The target is an acetyltransferase from Halobacteriovorax marinus, and the binder is a nanobody, numbered sequentially along its chain.

Target sequence: MIIKGQKLSEVDHKTLENLKALDRAQFPFPWSEKSWEQAQLVDEYIVFYNVDVTCFCLFLMSPLEKLAHLLKITVSQSDRGKGLGKELLRSAFVQFRVQGFERSILEVETLNAPAIALYERCGFKKIHLHKKFYSNGADAHIMEIYL

Starting nanobody: EVQLLESGGGLVQAGDSLRLSCAASGRTSRVLTMGWFRQAPGKEREFVAAINLLTDNTYYADSVKGRFTISRDNAKNTVYLQMNSLKPEDTAIYYCAAARLPYYNPEAFTENVDYWGQGTQVTVSS

A model of the two together, with the target as the first chain:
Amino acid sequence: MIIKGQKLSEVDHKTLENLKALDRAQFPFPWSEKSWEQAQLVDEYIVFYNVDVTCFCLFLMSPLEKLAHLLKITVSQSDRGKGLGKELLRSAFVQFRVQGFERSILEVETLNAPAIALYERCGFKKIHLHKKFYSNGADAHIMEIYL
Amino acid sequence: EVQLLESGGGLVQAGDSLRLSCAASGRTSRVLTMGWFRQAPGKEREFVAAINLLTDNTYYADSVKGRFTISRDNAKNTVYLQMNSLKPEDTAIYYCAAARLPYYNPEAFTENVDYWGQGTQVTVSS
Repeated sequence: MIIKGQKLSEVDHKTLENLKALDRAQFPFPWSEKSWEQAQLVDEYIVFYNVDVTCFCLFLMSPLEKLAHLLKITVSQSDRGKGLGKELLRSAFVQFRVQGFERSILEVETLNAPAIALYERCGFKKIHLHKKFYSNGADAHIMEIYL
Repeated sequence: EVQLLESGGGLVQAGDSLRLSCAASGRTSRVLTMGWFRQAPGKEREFVAAINLLTDNTYYADSVKGRFTISRDNAKNTVYLQMNSLKPEDTAIYYCAAARLPYYNPEAFTENVDYWGQGTQVTVSS
């Protein structure tokens, strides 16, 4: 599998439309068109995706804090169970270590056992519990890894 | 550091409209939720409205639904509160608030505000 990592500002139009379509299909809270447009206007968003755009992960980078904030990760239903989520994160962390970033954080629903298991296998640790983080009243774990 | 500057407050009559603005400056790239709270004399500060800056989902207190609208201008790092059909009970100091996580629930945002503005007075006379 070939994974591409690049600034969202440098992603071509076709790829961007495929990312937005997967976002709308996979998430209960997809980004608005305005949010995608804003993220593409700055150099702080980095996306990793496969050639067919059946999976991606998206980070907000904070260079002064040396922090990579994982905002989205998804694998299309037809490609799940093949380790693609782990491959996305491994590819991202190799690049981030080379670039001098020191840690990554994320938020995940406490009942999302598959996602939590993926993050733990990648080395993330739970560091905080946010009560009622989601609109349905669900709690979130904040998880962190040192790169 | 993030600094929030409110403007647009004033004295109006019941039934009037006002628009508040909150301009964010400083290290704003990781501000992912913004919103408004208010504090009437002798009362605790209460949630009014919020916007998640990743999804553009908006949230409102029941007391203001249908009358107030929160929106944003991405180019200016500015959030607005359009207040229509104002009532005397809307009289309060209105505070801009911001957080570094993308909150999807106003209760969680309320407990985890990272930055507060200085407030702007809104007074609604009968």

The site spans the target's Phe29–Ser35 stretch, the region from Leu60 to Leu71, strand residues including Glu107 and His130, and the Lys131–Ser135 loop. All structures and binding effects here are predictions, not experimental findings. Each variant is compared with the baseline, the best design so far.

## Variant 1

Leu53Phe/Leu54Trp/Asp56Tyr/Tyr104Ala alters CDR2 and CDR3. In CDR2, both leucine backbones hydrogen-bond to target Ser35, Leu54 contacts target Trp31 and Leu71, and Asp56 bonds to target Ser32. Tyr104 lies against target Phe29, Phe133 and Tyr134.

Predicted binding is far weaker, with no reliable pose. The new aromatics may crowd CDR2, while alanine removes a broad packing surface.

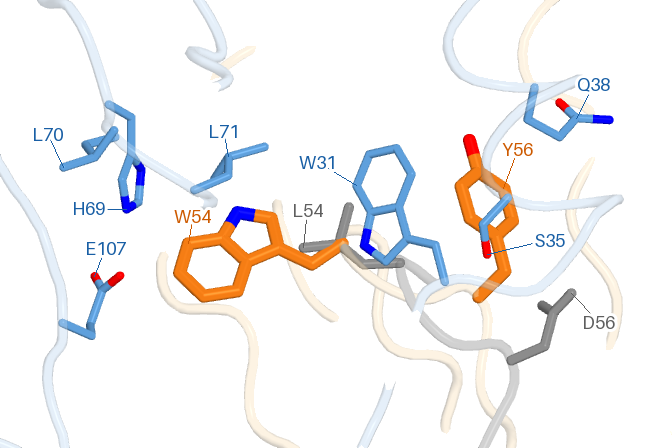
Leu54Trp/Asp56Tyr near target Trp31, Ser35 and Leu71, with old side chains gray, new ones orange and target residues blue. Dashes in these pictures mark polar contacts in a single prediction; the description keeps to bonds found in a majority of the models.

## Variant 2

Leu32Phe/Tyr104Arg/Asn105Tyr/Asn112Gln again replaces Tyr104. Leu32 touches target Leu60, Asn105 meets target Lys132 and the Tyr134 backbone, and Asn112 rests on target His130.

The variant underperforms badly in silico and finds no convincing placement. Disturbing neighbors 104 and 105 plausibly loosens the hold on the target loop.

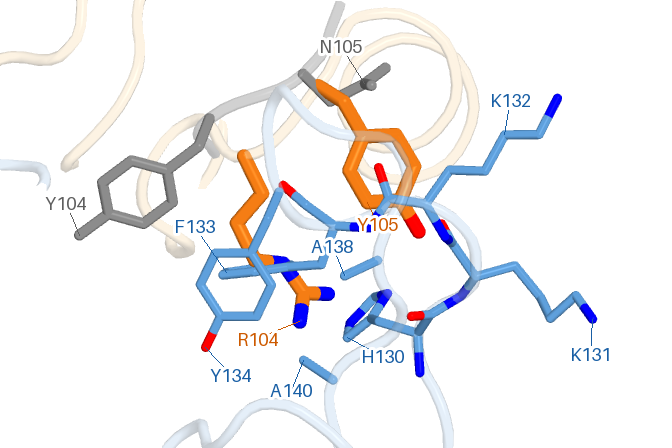
Tyr104Arg/Asn105Tyr overlaid on the baseline pose, beside target Lys132, Phe133 and Tyr134.

## Variant 3

Asp56Glu/Tyr104Pro/Asn105Ile changes the partner of target Ser32 and the same CDR3 pair. Tyr104 also makes backbone hydrogen bonds with target Phe133 and Ser135.

Predicted binding falls sharply, leaving the pose uncertain. Proline lacks a backbone NH and isoleucine a polar side chain, so hydrogen bonding probably suffers.

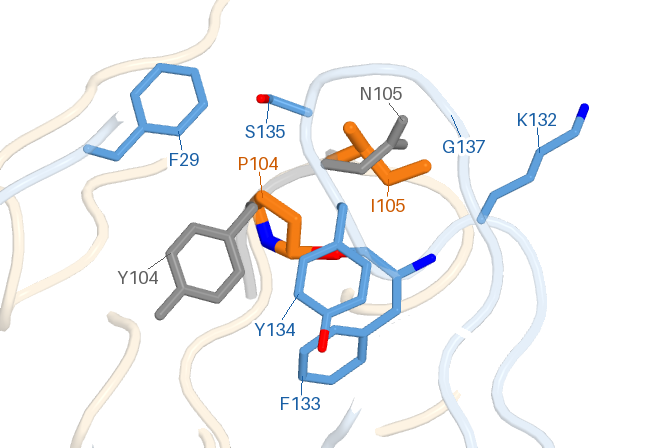
Asn105Ile/Tyr104Pro beside target Phe29, Phe133, Tyr134 and Ser135.

## Variant 4

In Arg27Tyr/Val31Ile/Leu101Tyr/Glu107Asp, CDR1's Arg27 grazes target Leu64 and Val31 has no steady partner. Leu101 contacts target Glu107, His130 and Phe133, while the binder's own Glu107 forms a salt bridge with target Lys132.

This outperforms the start in silico and becomes the baseline. Tyr27 covers target Ser62, Leu64 and Glu65, Tyr101 adds target His69, Ile105 and Ile142, and Asp107 keeps the bridge while packing against the lysine. Ile31 makes no steady contact. Extra packing may outweigh binder Arg100's lost bridge to target Glu65.

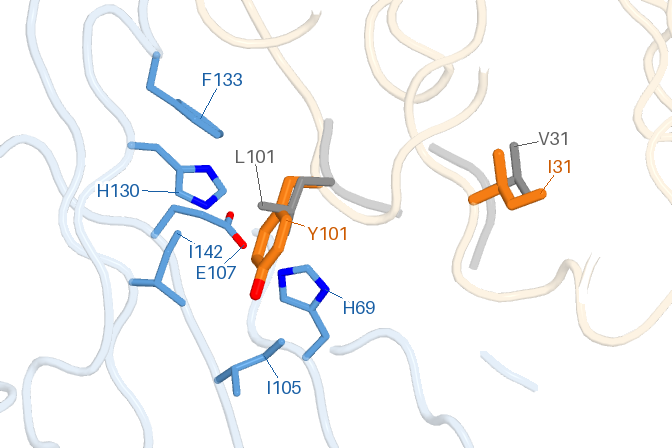
Leu101Tyr/Val31Ile with target His69, Ile105, Glu107, Phe133 and Ile142.

## Variant 5

Tyr27Arg/Tyr104Lys replaces the tyrosines lying against target Ser62, Leu64 and Glu65 and the target's aromatic cluster, respectively.

Predicted binding is weaker. Arg27 touches only target Leu64. Lys104 keeps the backbone bonds and target Tyr134 but loses packing with target Phe29 and Phe133, suggesting that the ring matters.

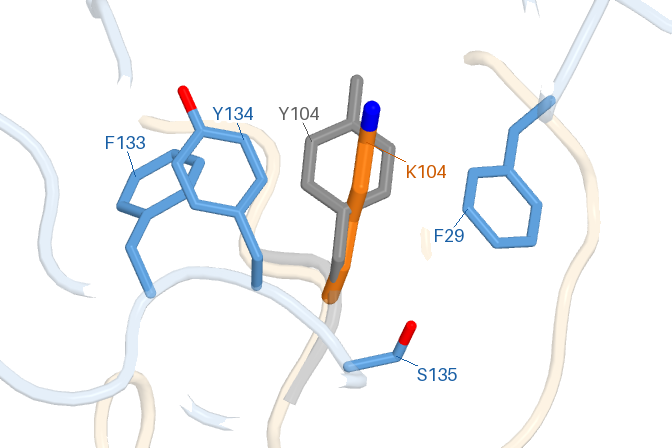
Tyr104Lys beside target Phe29, Phe133, Tyr134 and Ser135.

## Variant 6

Tyr101Leu/Asn112Val changes the tyrosine reaching target His69, Ile105 and Ile142, and the asparagine on target His130.

Predicted binding is stronger, and both mutations carry forward. Leu101 returns to its original, smaller footprint, Val112 stays on the histidine, and binder Asn105 gains a bond to the target Lys132 backbone. CDR3 may simply sit better.

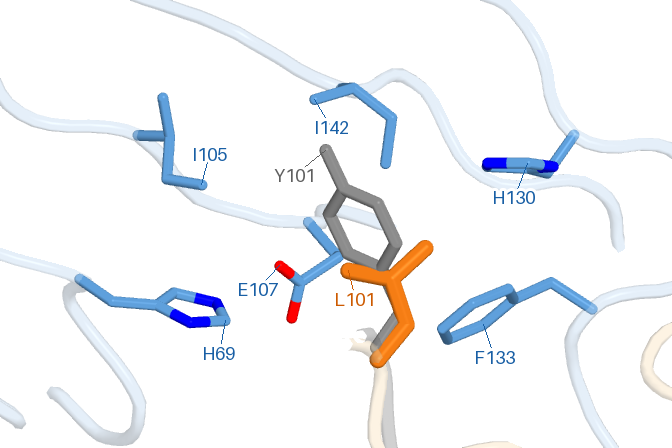
Tyr101Leu among target His69, Glu107, His130, Phe133 and Ile142.

## Variant 7

Leu53Ile/Leu54Tyr/Tyr104Gly alters the leucines bonded to target Ser35, and the ring against target Phe29, Phe133 and Tyr134.

It falls far below the baseline in silico, without a credible pose. Glycine removes the ring's packing, and the CDR2 changes may compound that.

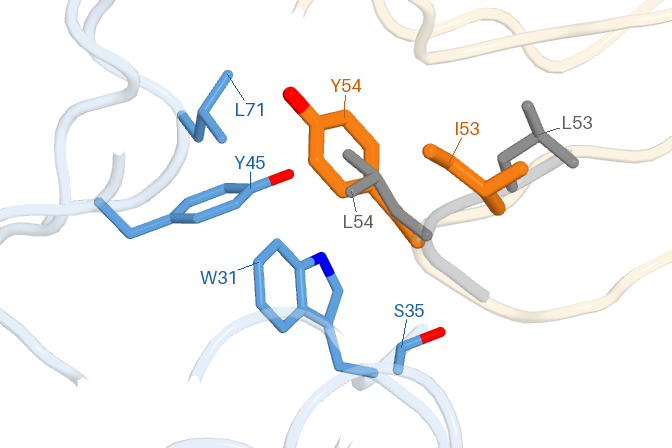
Leu54Tyr/Leu53Ile near target Trp31, Ser35 and Leu71.

## Variant 8

Tyr104Ser/Ala108Val pairs that same tyrosine with an alanine that only brushes target Lys131–Phe133.

The variant underperforms in silico. Val108 reaches target Lys132, but Ser104 manages only a bond to the target Ser135 backbone. Lost aromatic packing is the likely cost.

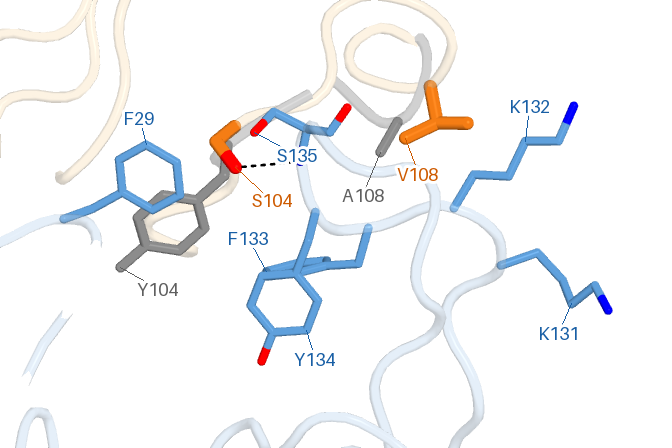
Tyr104Ser/Ala108Val with target Phe29, Lys132, Phe133 and Ser135.

## Variant 9

Met34Thr/Leu101Tyr changes a CDR1 methionine without steady target contact and the leucine against target Glu107, His130 and Phe133.

Predicted binding weakens, although Tyr101 adds target Ile142 and Thr34 stays off the interface. These contacts do not explain the loss; threonine might support the nanobody's core less well.

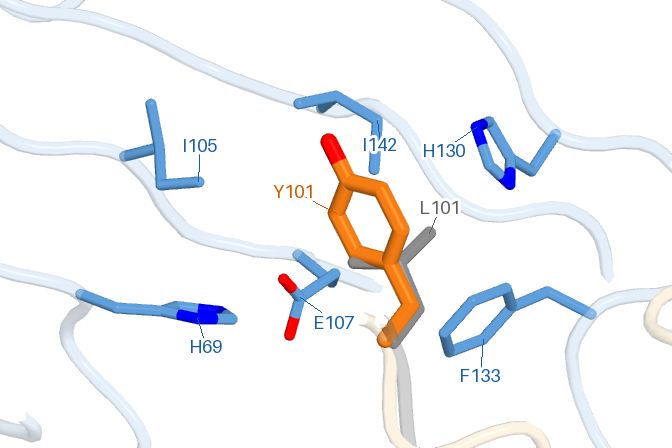
Leu101Tyr among target Glu107, His130, Phe133 and Ile142.

## Variant 10

Ser29Ala/Leu54Lys/Pro102Tyr touches all three CDRs. Ser29 skims target Glu44 and Leu60, Leu54 rests on target Trp31, and Pro102 skims target Glu107 and Phe133.

Predicted binding is much weaker, and no dependable pose emerges despite an intact Tyr104. Lysine may suit the hydrophobic patch poorly, and losing proline could reshape CDR3.

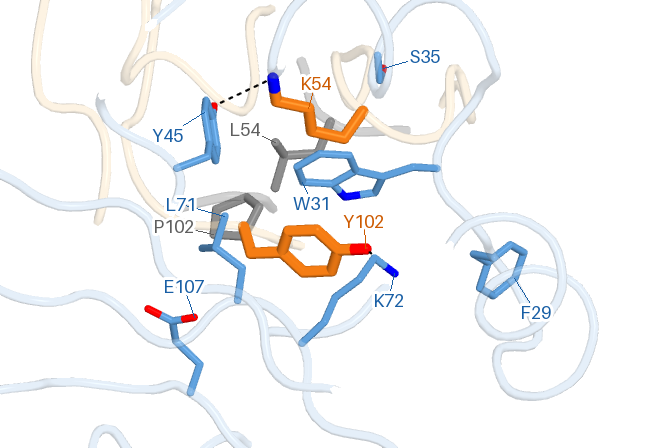
Leu54Lys/Pro102Tyr near target Trp31, Leu71 and Glu107.

## Variant 11

Tyr27Arg/Tyr103Phe/Tyr104Lys repeats the mutations of variant 5 and also changes Tyr103, which leans on target Phe133.

It underperforms by a wide margin in silico. Arg27 again keeps only target Leu64. Phe103 hardly reaches target Phe133, and Lys104 loses both packing and backbone bonding to it, so weakened contact there probably contributes.

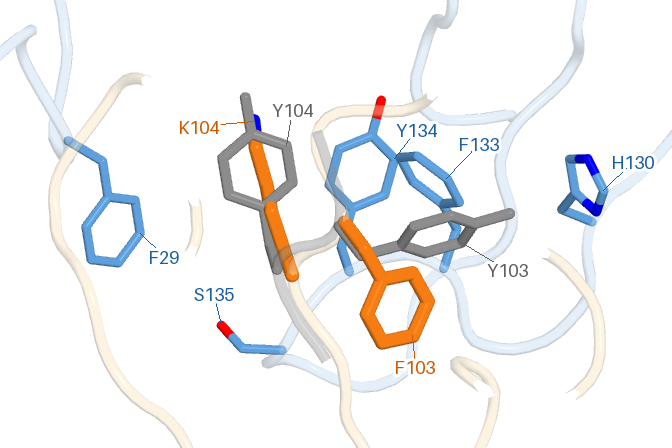
Tyr104Lys/Tyr103Phe with target Phe29, His130, Phe133 and Tyr134.

## Variant 12

Leu101Val/Tyr103Gly shrinks two residues touching target Phe133; Leu101 also meets target Glu107 and His130.

The result is weaker predicted binding. Val101 loses the histidine, Gly103 makes little contact, and binder Tyr104 leaves target Phe29. New contacts elsewhere apparently cannot compensate.

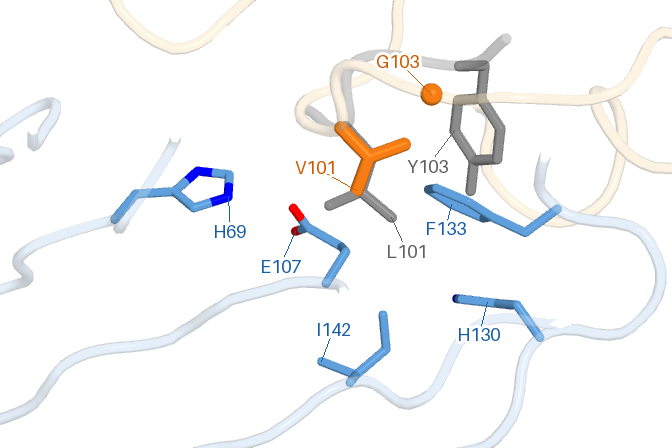
Leu101Val/Tyr103Gly near target Glu107, His130 and Phe133.

## Variant 13

In Arg30Asn/Asn105Leu/Ala108Trp, Arg30 forms a salt bridge with target Glu65, Asn105 bonds to the target's Lys132 and Tyr134 backbone, and Ala108 just brushes that loop.

Predicted binding drops steeply. Trp108 gains contact with target Lys131 and Lys132, but Asn30 loses the bridge and Leu105 the hydrogen bonds. Those polar links seem worth more than added bulk.

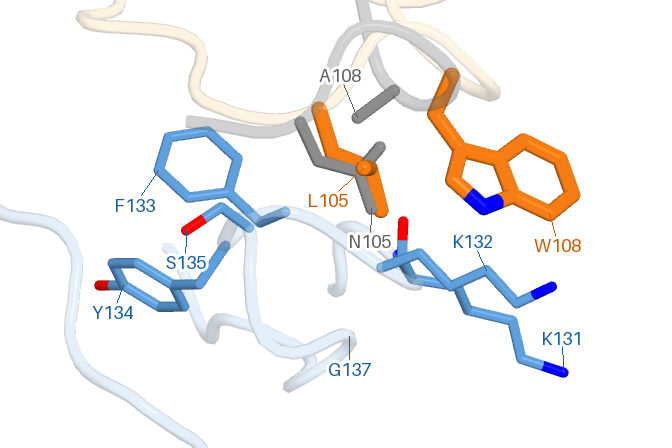
Asn105Leu/Ala108Trp along target Lys131, Lys132 and Tyr134.

## Variant 14

Tyr27Arg/Ala108Gly/Val112Asn changes the tyrosine on target Ser62, Leu64 and Glu65, the alanine beside target Lys132, and the valine on target His130.

The variant outperforms the baseline in silico and replaces it. Arg27 makes little contact and Asn112 keeps the histidine. Gly108 forms a backbone bond with target Lys132, while binder Tyr103 bonds to target His130. Glycine may let CDR3 settle closer, though its effect is not isolated.

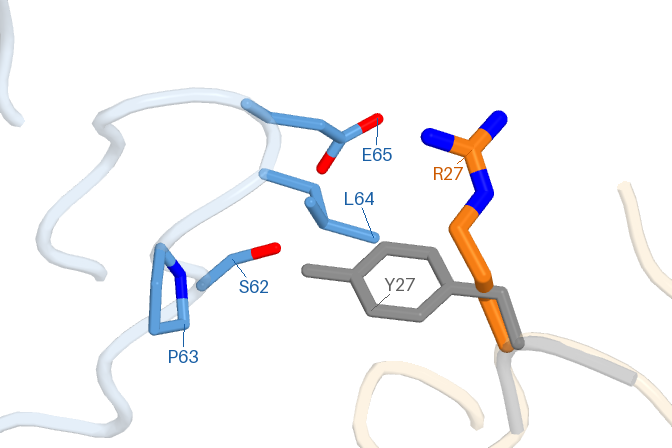
Tyr27Arg beside target Ser62, Leu64 and Glu65.

## Variant 15

Arg27Leu/Thr55Val/Tyr103Asn/Gly108Asp changes Arg27, near target Leu64, and Thr55, on target Phe29. Tyr103 engages target His130 and Phe133, and Gly108 bonds to target Lys132.

Predicted binding is far weaker. Leu27 meets target Leu64 and Val55 adds target Trp31, but Asn103 has no steady partner. Asp108 shifts to target His130 and Phe133, and binder Tyr104 loses its backbone bond to that phenylalanine, suggesting a displaced CDR3.

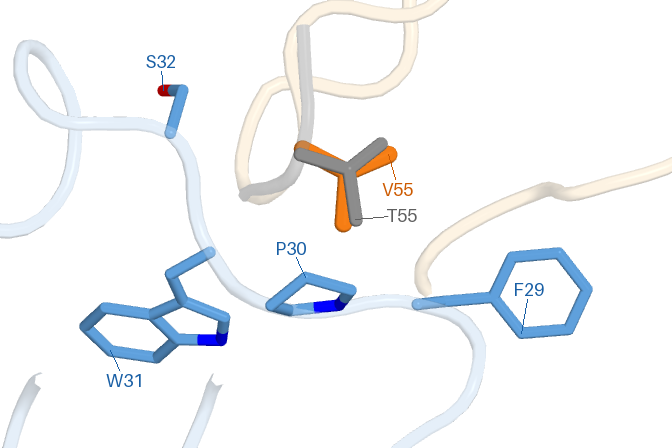
Thr55Val beside target Phe29 and Trp31.

## The final design

Variant 14 is best overall, with a confidently modelled interface and far stronger predicted binding than the start. Its net mutations are Val31Ile/Glu107Asp/Ala108Gly.

Final nanobody: EVQLLESGGGLVQAGDSLRLSCAASGRTSRILTMGWFRQAPGKEREFVAAINLLTDNTYYADSVKGRFTISRDNAKNTVYLQMNSLKPEDTAIYYCAAARLPYYNPDGFTENVDYWGQGTQVTVSS

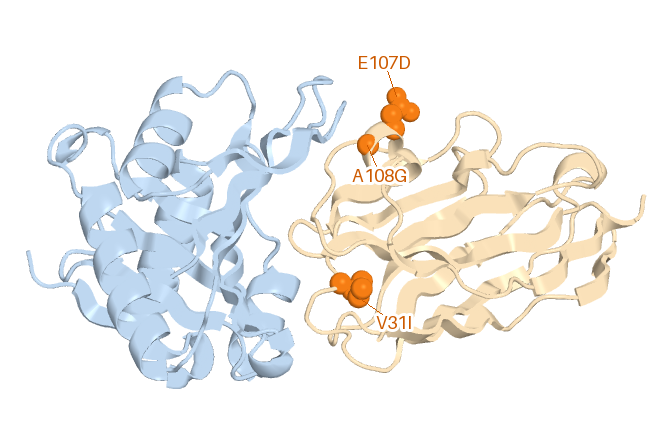
The final complex, target pale blue and binder pale orange, with side chains differing from the start as orange spheres.

The predictions favor a CDR3 fitted closely to the target's His130–Ser135 segment. On the binder, that means Tyr104 against the aromatic cluster, Tyr103 and a medium-sized hydrophobe at 101 around target Phe133, and Asn105 for hydrogen bonding. A short acid at 107 pairs with target Lys132, with glycine following at 108. Elsewhere, they favor binder Leu54 against target Trp31, Asp56 at target Ser32, and Arg30 opposite target Glu65.

Because mutations always come in groups, individual preferences remain inferences. The predictions argue against replacing Tyr104 with small or charged residues, shrinking 103, putting aromatics or charge at 54, and trading polar links for bulk.